# A nanobody against a cupin domain

How can a nanobody cover a site that mixes oily side chains with acidic ones? The target, a cupin domain from Actinomycetota, presents a short helix beside strands bearing both. Burying hydrophobic surface is generally favorable, but polar groups buried with it need partners.

Target sequence: MTEILDLSRTYLHLNESGAEQLPVDDQFWERVISGALPLPGWLVAVFEFPEADDGEQGDSEMHPLGDEVHLCLSGAMSAVLEYDTGTKVIDFAAGEACQVPRGTWHRLVARQPSRIVSFTFGTGTEHRAAG

Starting nanobody: QVQLVESGGGLAQAGGSLRLSCAASGRTSSIVIYAWFRQPPGKEREFVAAGGWDGAYTYYADSVKGRFTISRDNAKNTVYLQMNSLKPEDTAVYYCAALRVPRGSPWDYTIYWGQGTQVTVSS

This is the structural model for those sequences.
Amino acid sequence: MTEILDLSRTYLHLNESGAEQLPVDDQFWERVISGALPLPGWLVAVFEFPEADDGEQGDSEMHPLGDEVHLCLSGAMSAVLEYDTGTKVIDFAAGEACQVPRGTWHRLVARQPSRIVSFTFGTGTEHRAAG
Amino acid sequence: QVQLVESGGGLAQAGGSLRLSCAASGRTSSIVIYAWFRQPPGKEREFVAAGGWDGAYTYYADSVKGRFTISRDNAKNTVYLQMNSLKPEDTAVYYCAALRVPRGSPWDYTIYWGQGTQVTVSS
Repeated sequence: MTEILDLSRTYLHLNESGAEQLPVDDQFWERVISGALPLPGWLVAVFEFPEADDGEQGDSEMHPLGDEVHLCLSGAMSAVLEYDTGTKVIDFAAGEACQVPRGTWHRLVARQPSRIVSFTFGTGTEHRAAG
Repeated sequence: QVQLVESGGGLAQAGGSLRLSCAASGRTSSIVIYAWFRQPPGKEREFVAAGGWDGAYTYYADSVKGRFTISRDNAKNTVYLQMNSLKPEDTAVYYCAALRVPRGSPWDYTIYWGQGTQVTVSS
């Protein structure tokens, strides 16, 4: 049976041959924090940036075991890649995607109101203060 | 960023009670879950209790059900753990935790931790 999904409220776990739904219901994050729901590898979800957001107030992230792709659905986005030697800024807009290789510290910037789809293999993800 | 500061720990007798507090400050608008964990001497940190930031429901480890109650004062941005019928095995450092929802990928959630408060229950 075909379903219509809101990927801002249901994450898709992509396995070898299919997609499993992980509803982000009222108790989802309780299951995550308690350890009752370990998040699986590939997850696909939609994220909204309702206004411009330079990302400096949030965290940077790094996925050690897999890659990440951000597809811009609307608006204007940048990925700020953080290296020991400095940063690199990659702009992308509606219809374009940015691939972030595993092991790369990065954060997202919305240069205007934007929506993205993220495809992330995030097992082992680490976070640190941006910058 | 979110800062969490625990208070209310100390010494208690078996069968007694303590109430722990955790004050949250900073960018709390994206927090969806508050929780308590504890680390007994020589053991790994273990889950104790969690509740929604909006107060909708609570969830407890089996070892504390019926004895501990998690709650929140929305006006004070403060989370509480009421610990009743204390046992010596409740002796641990208790940590307050808060979970921030992801911003740009499902893996971009963050758990903020307090510094911990010692609870010692004598027999």

Residues are numbered sequentially along each chain, without an antibody numbering scheme. Every structure and binding effect described here is computed rather than measured. Each step alters the working design, the best binder so far, and is compared with it.

## CDR3 and the neighboring loops

Q: What does L99S/D108Y do to the starting design?

A: The modelled interface deteriorates sharply. Originally, binder L99 rests against target W29 and I33 on the helix, while binder D108 hydrogen-bonds to target H127 and lies near the like-charged E61. The variant has no reliable predicted placement, so its contacts cannot explain the result.

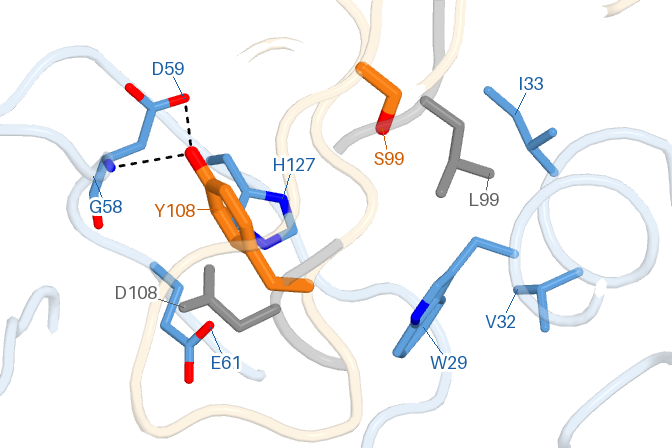
L99S/D108Y near target W29, I33, E61 and H127, with old side chains gray, new ones orange and target residues blue. Dashes in these pictures mark polar contacts in a single prediction; the description keeps to bonds found in a majority of the models.

Q: How does L99F/I111T fare?

A: The pair is predicted to be harmful. Binder F99 keeps leucine's partners, but T111 gives up isoleucine's contact with target I33, and binder V32 loses target W29. Poorer coverage of the helix may be the cost, though neither replacement is isolated.

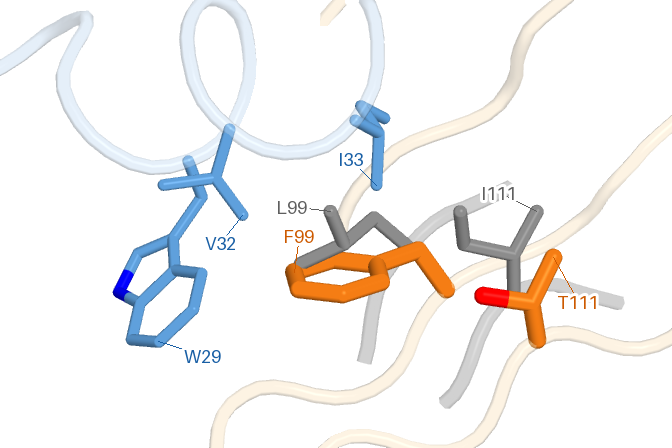
L99F/I111T beside target W29, V32 and I33.

Q: What follows from Y59V/S105K?

A: It is predicted to be very harmful. In CDR2, position 59 trades target S34 for E30. In CDR3, serine's hydrogen bond to target E68 becomes lysine's salt bridges to E61 and E68. However, binder P102 loses target W29 and F47, suggesting that the new charge pairs do not make up for a disturbed loop.

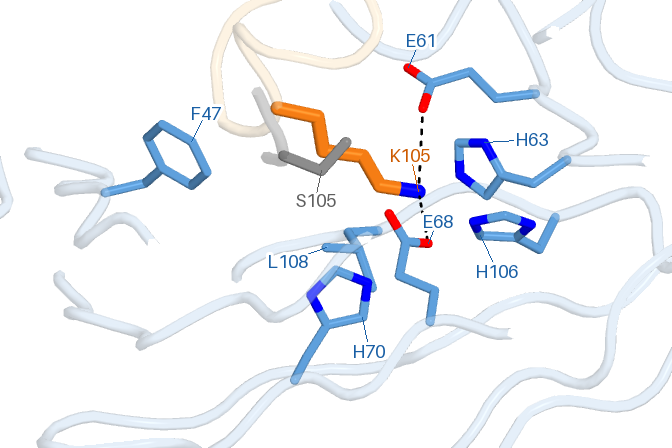
S105K among target E61, E68, H106 and L108.

Q: What about R100K/D108Y?

A: The modelled interface deteriorates. Binder K100 fails to keep arginine's salt bridge to target D59. Y108 meets target E61 and L108, removing a like-charge pairing but also the hydrogen bond to H127. The binder shifts and its P102 again loses both partners, so the damage may extend beyond the replaced residues.

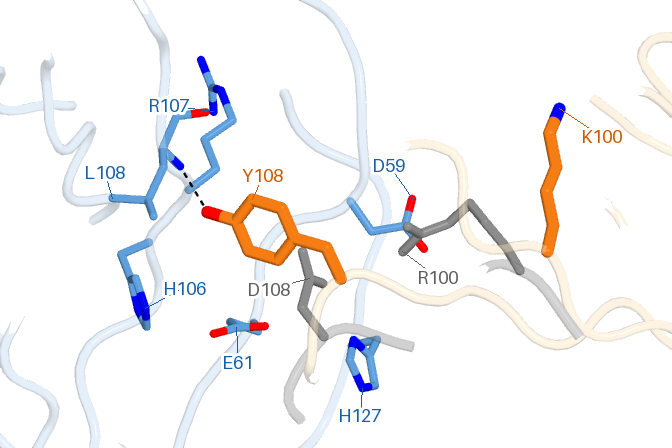
R100K/D108Y near target D59, E61, L108 and H127.

Q: What is the effect of Y59W/P102T/Y109D?

A: These replacements are predicted to be strongly harmful. Binder W59 moves from target S34 to E30, and T102 has no lasting partner. D109 keeps a backbone bond to target H127 but lacks tyrosine's contacts with W29, V32 and L39. The binder shifts, plausibly because two hydrophobic rings have become small polar groups.

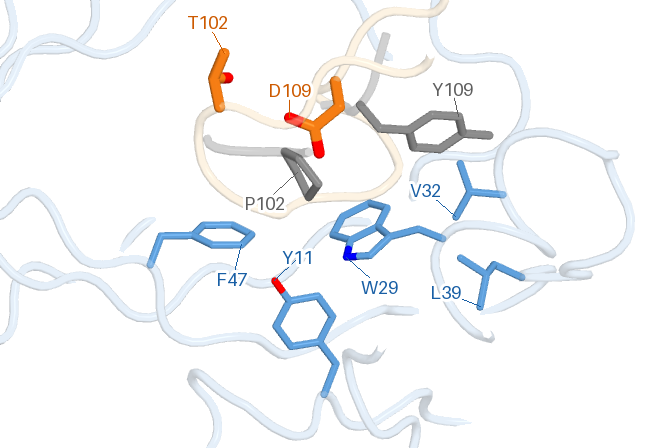
P102T/Y109D near target W29, V32, L39 and F47.

Q: How does R27L/L99Y/D108N compare?

A: The modelled interface deteriorates greatly. In CDR1, L27 loses arginine's hydrogen bond to target Q57. Binder Y99 still meets the helix, but binder V32 and V101 lose target W29. N108 removes the charge near target E61 and bonds to it through the backbone, giving up H127. Any benefit from that neutralization is apparently outweighed.

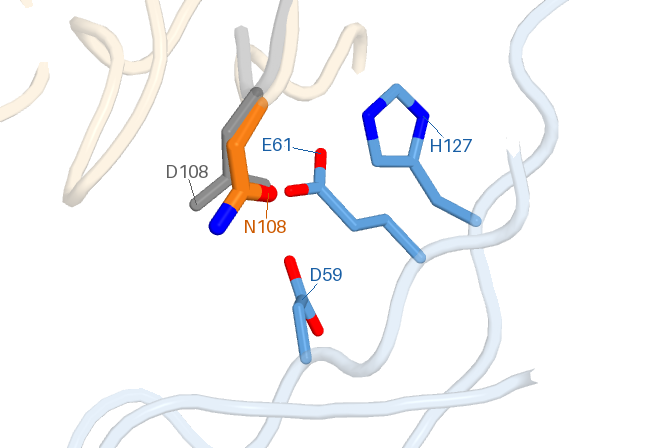
D108N beside target D59, E61 and H127.

Q: What happens with I33W/P102Y?

A: A large deterioration of the modelled interface follows. Binder W33 retains isoleucine's partners, target W29, E30 and I33. Y102 leaves proline's hydrophobic site for target G58 and D59, and binder F47 and Y59 both lose target S34. The larger rings may disturb the fit along the helix.

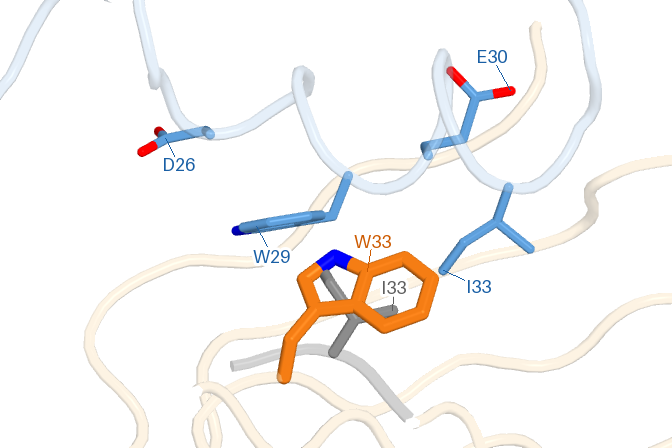
I33W against target W29, E30 and I33.

## The strand face and the helix

Q: What does G104I do alone?

A: It is predicted to be harmless, with no clear gain. Isoleucine preserves glycine's backbone hydrogen bond to target S118 and adds contacts with F49, E61, H70 and L108. There appears to be room here, but filling it with hydrocarbon earns little. The starting sequence remains the working design.

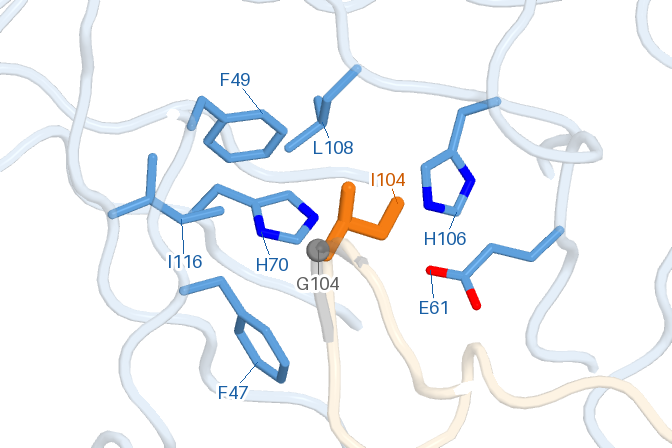
G104I among target F49, E61, H70 and L108.

Q: And G52S/G104S?

A: This pair is predicted to be helpful and enters the working design. In CDR2, S52 only grazes target E30, to which glycine made a backbone bond. S104 touches target L108 and no longer bonds to S118. The contacts do not explain the gain well; serine might restrain the loops more than flexible glycine does.

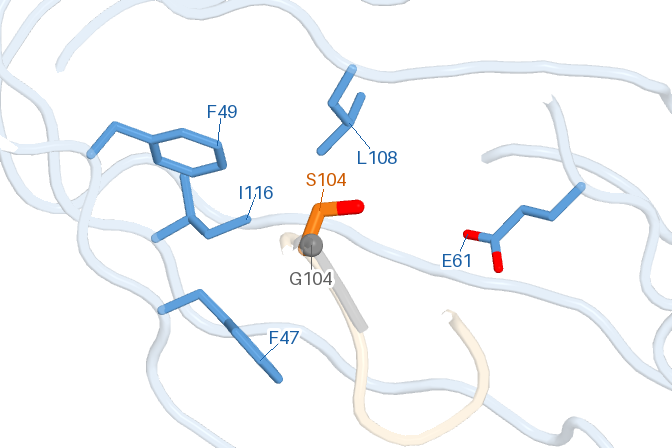
G104S near target F47, F49, E61 and L108.

Q: What does I111M change?

A: The modelled interface deteriorates. Methionine still touches target I33, but binder I33 loses that same residue, and binder V32 loses target W29. Branched isoleucine may support this hydrophobic cluster better than a flexible chain does, and it stays.

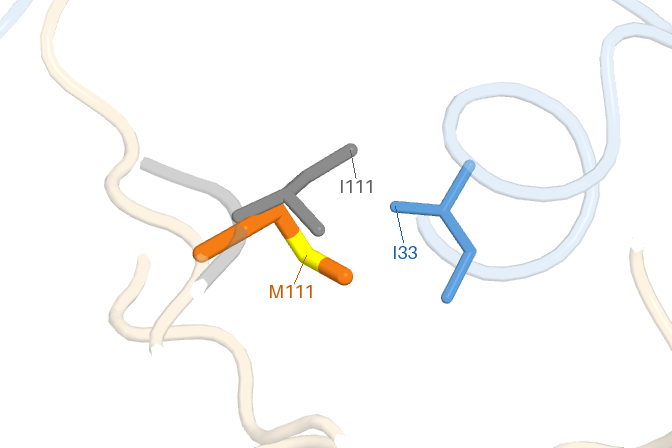
I111M beside target I33.

## The middle of CDR3

Q: How does S30G/I33V/W107Y fare?

A: The modelled interface improves, and all three replacements are carried forward. Binder position 30 has no stable contact either way, and V33 keeps isoleucine's helix partners. Like tryptophan, Y107 lies against target L39, L43, T120 and G122, but its hydrogen bonds to the backbone of G41 and T120 give way to bonds with L39, P40 and G41. Tyrosine's hydroxyl may suit this backbone-lined pocket, though the credit cannot be divided.

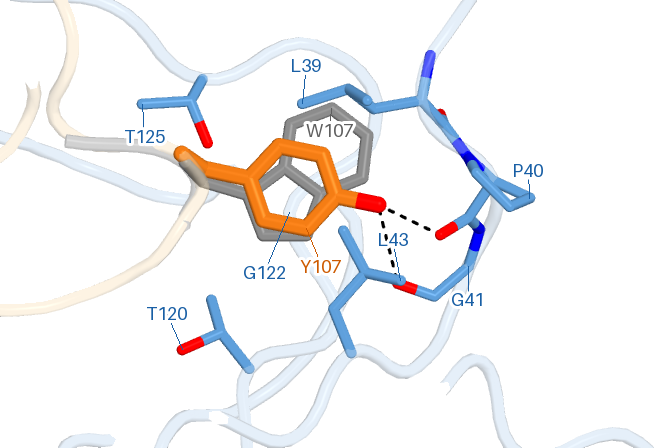
W107Y among target L39, P40, G41, L43 and T120.

Q: What comes of S104Y/Y107R?

A: The combination is predicted to be severely harmful. Binder Y104 adds target F47 and F49 to serine's contact with L108, while binder P102 loses W29 and F47. R107 keeps part of the pocket but loses target P40, G122, T125 and H127. Crowding at 104 or a charge replacing the ring at 107 could be responsible.

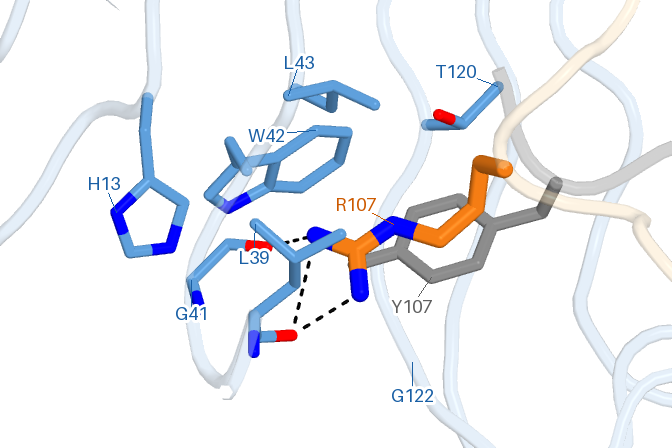
Y107R near target L39, G41, L43, T120 and G122.

Q: What is the result of V32L/P106V?

A: The modelled interface deteriorates substantially. Binder L32 still touches target W29. Proline at 106 nestled among target Y11, L43, A45 and F47, whereas valine holds none of them, and binder P102 also loses its partners. Proline probably both fills this site and shapes the loop, although its replacement is not tested alone.

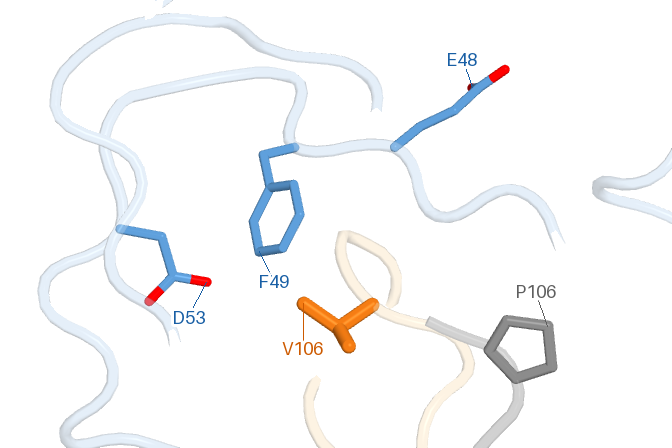
P106V with target E48, F49 and D53, the old binder laid onto the new pose.

Q: What does S104D do?

A: It is predicted to be harmful. Aspartate keeps the contact with target L108 and restores the backbone bond to S118, but places a negative charge near E61. Repulsion is a likely cause, consistent with neutral glycine, isoleucine and serine all being accommodated. The working design keeps S104.

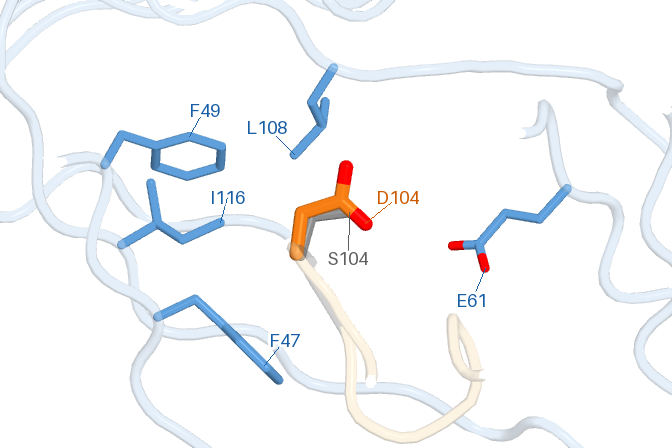
S104D near target F49, E61 and L108.

## CDR2 and the loop pocket

Q: What is the effect of Y57S?

A: The modelled interface improves, so S57 joins the working design. Binder Y57 lay against target D26 and Q27, hydrogen-bonding to D26; serine bonds to E30 instead. Binder A50 gains contact with target E30, and T58 gains a backbone bond to Q27. The smaller side chain seems to let CDR2 settle closer.

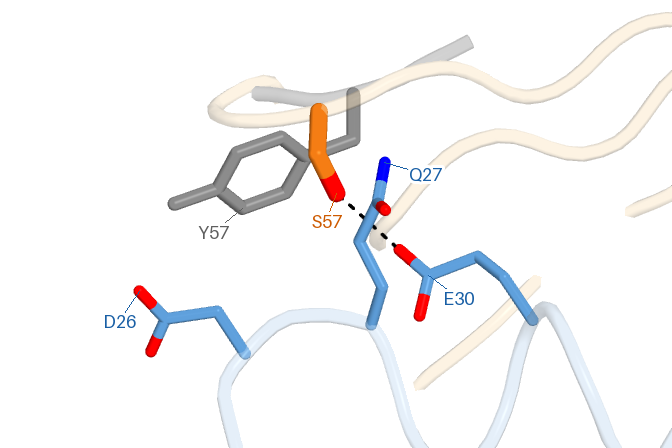
Y57S beside target D26, Q27 and E30.

Q: How does G55S/Y107F compare?

A: It is predicted to be harmless but no better, and is not adopted. Binder position 55 stays without a regular partner. F107 keeps tyrosine's ring contacts and backbone bond to target H127, while losing the hydrogen bonds to L39, P40 and G41. This suggests that the ring matters more than the hydroxyl.

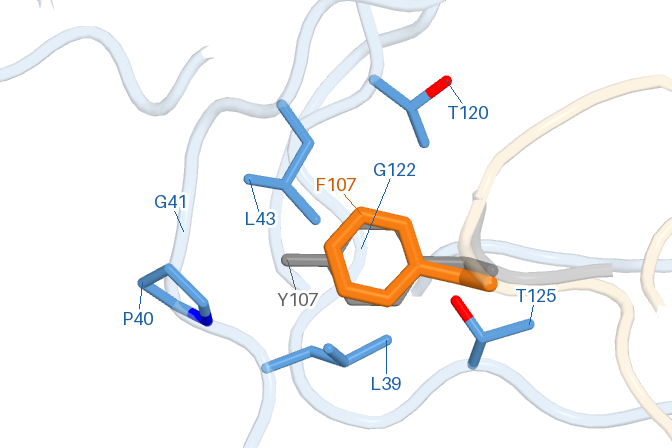
Y107F among target L39, P40, G41, L43 and T120.

## What this target wants

The best design carries S30G/I33V/G52S/Y57S/G104S/W107Y. Its modelled interface is confidently predicted and greatly improved over the start.

Final nanobody: QVQLVESGGGLAQAGGSLRLSCAASGRTSGIVVYAWFRQPPGKEREFVAAGSWDGASTYYADSVKGRFTISRDNAKNTVYLQMNSLKPEDTAVYYCAALRVPRSSPYDYTIYWGQGTQVTVSS

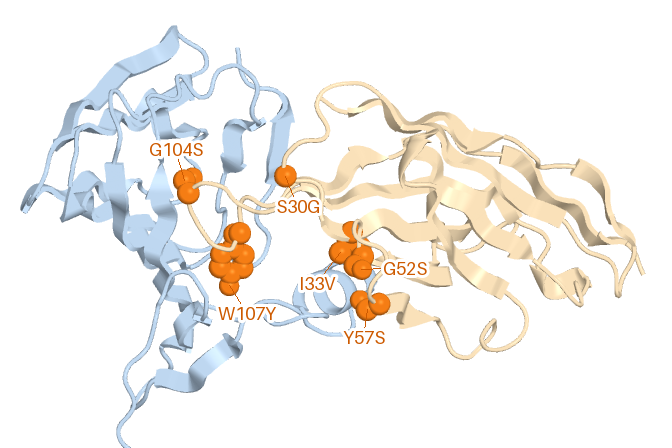
The whole final complex, with the target pale blue, the binder pale orange and side chains that differ from the start as orange spheres.

The predictions favor hydrophobic coverage of target W29 and I33, supplied by binder V32, V33, L99, V101, I111 and the ring of Y109. They favor keeping binder P102 and P106 against target F47 and its neighbors, and an aromatic ring at 107 beside target L39, L43 and T120. Small polar residues suit the rest: binder S57 near target E30, S104 near L108, and S105 bonded to E68.

They disfavor an acid at binder position 104 and methionine at 111. Less certainly, since these come from combined replacements, they argue against losing either proline, putting a ring at 99, or introducing charge at 105, 107 or 109. Extra contacts or salt bridges are no assurance of stronger predicted binding when the hydrophobic core of the interface is disturbed.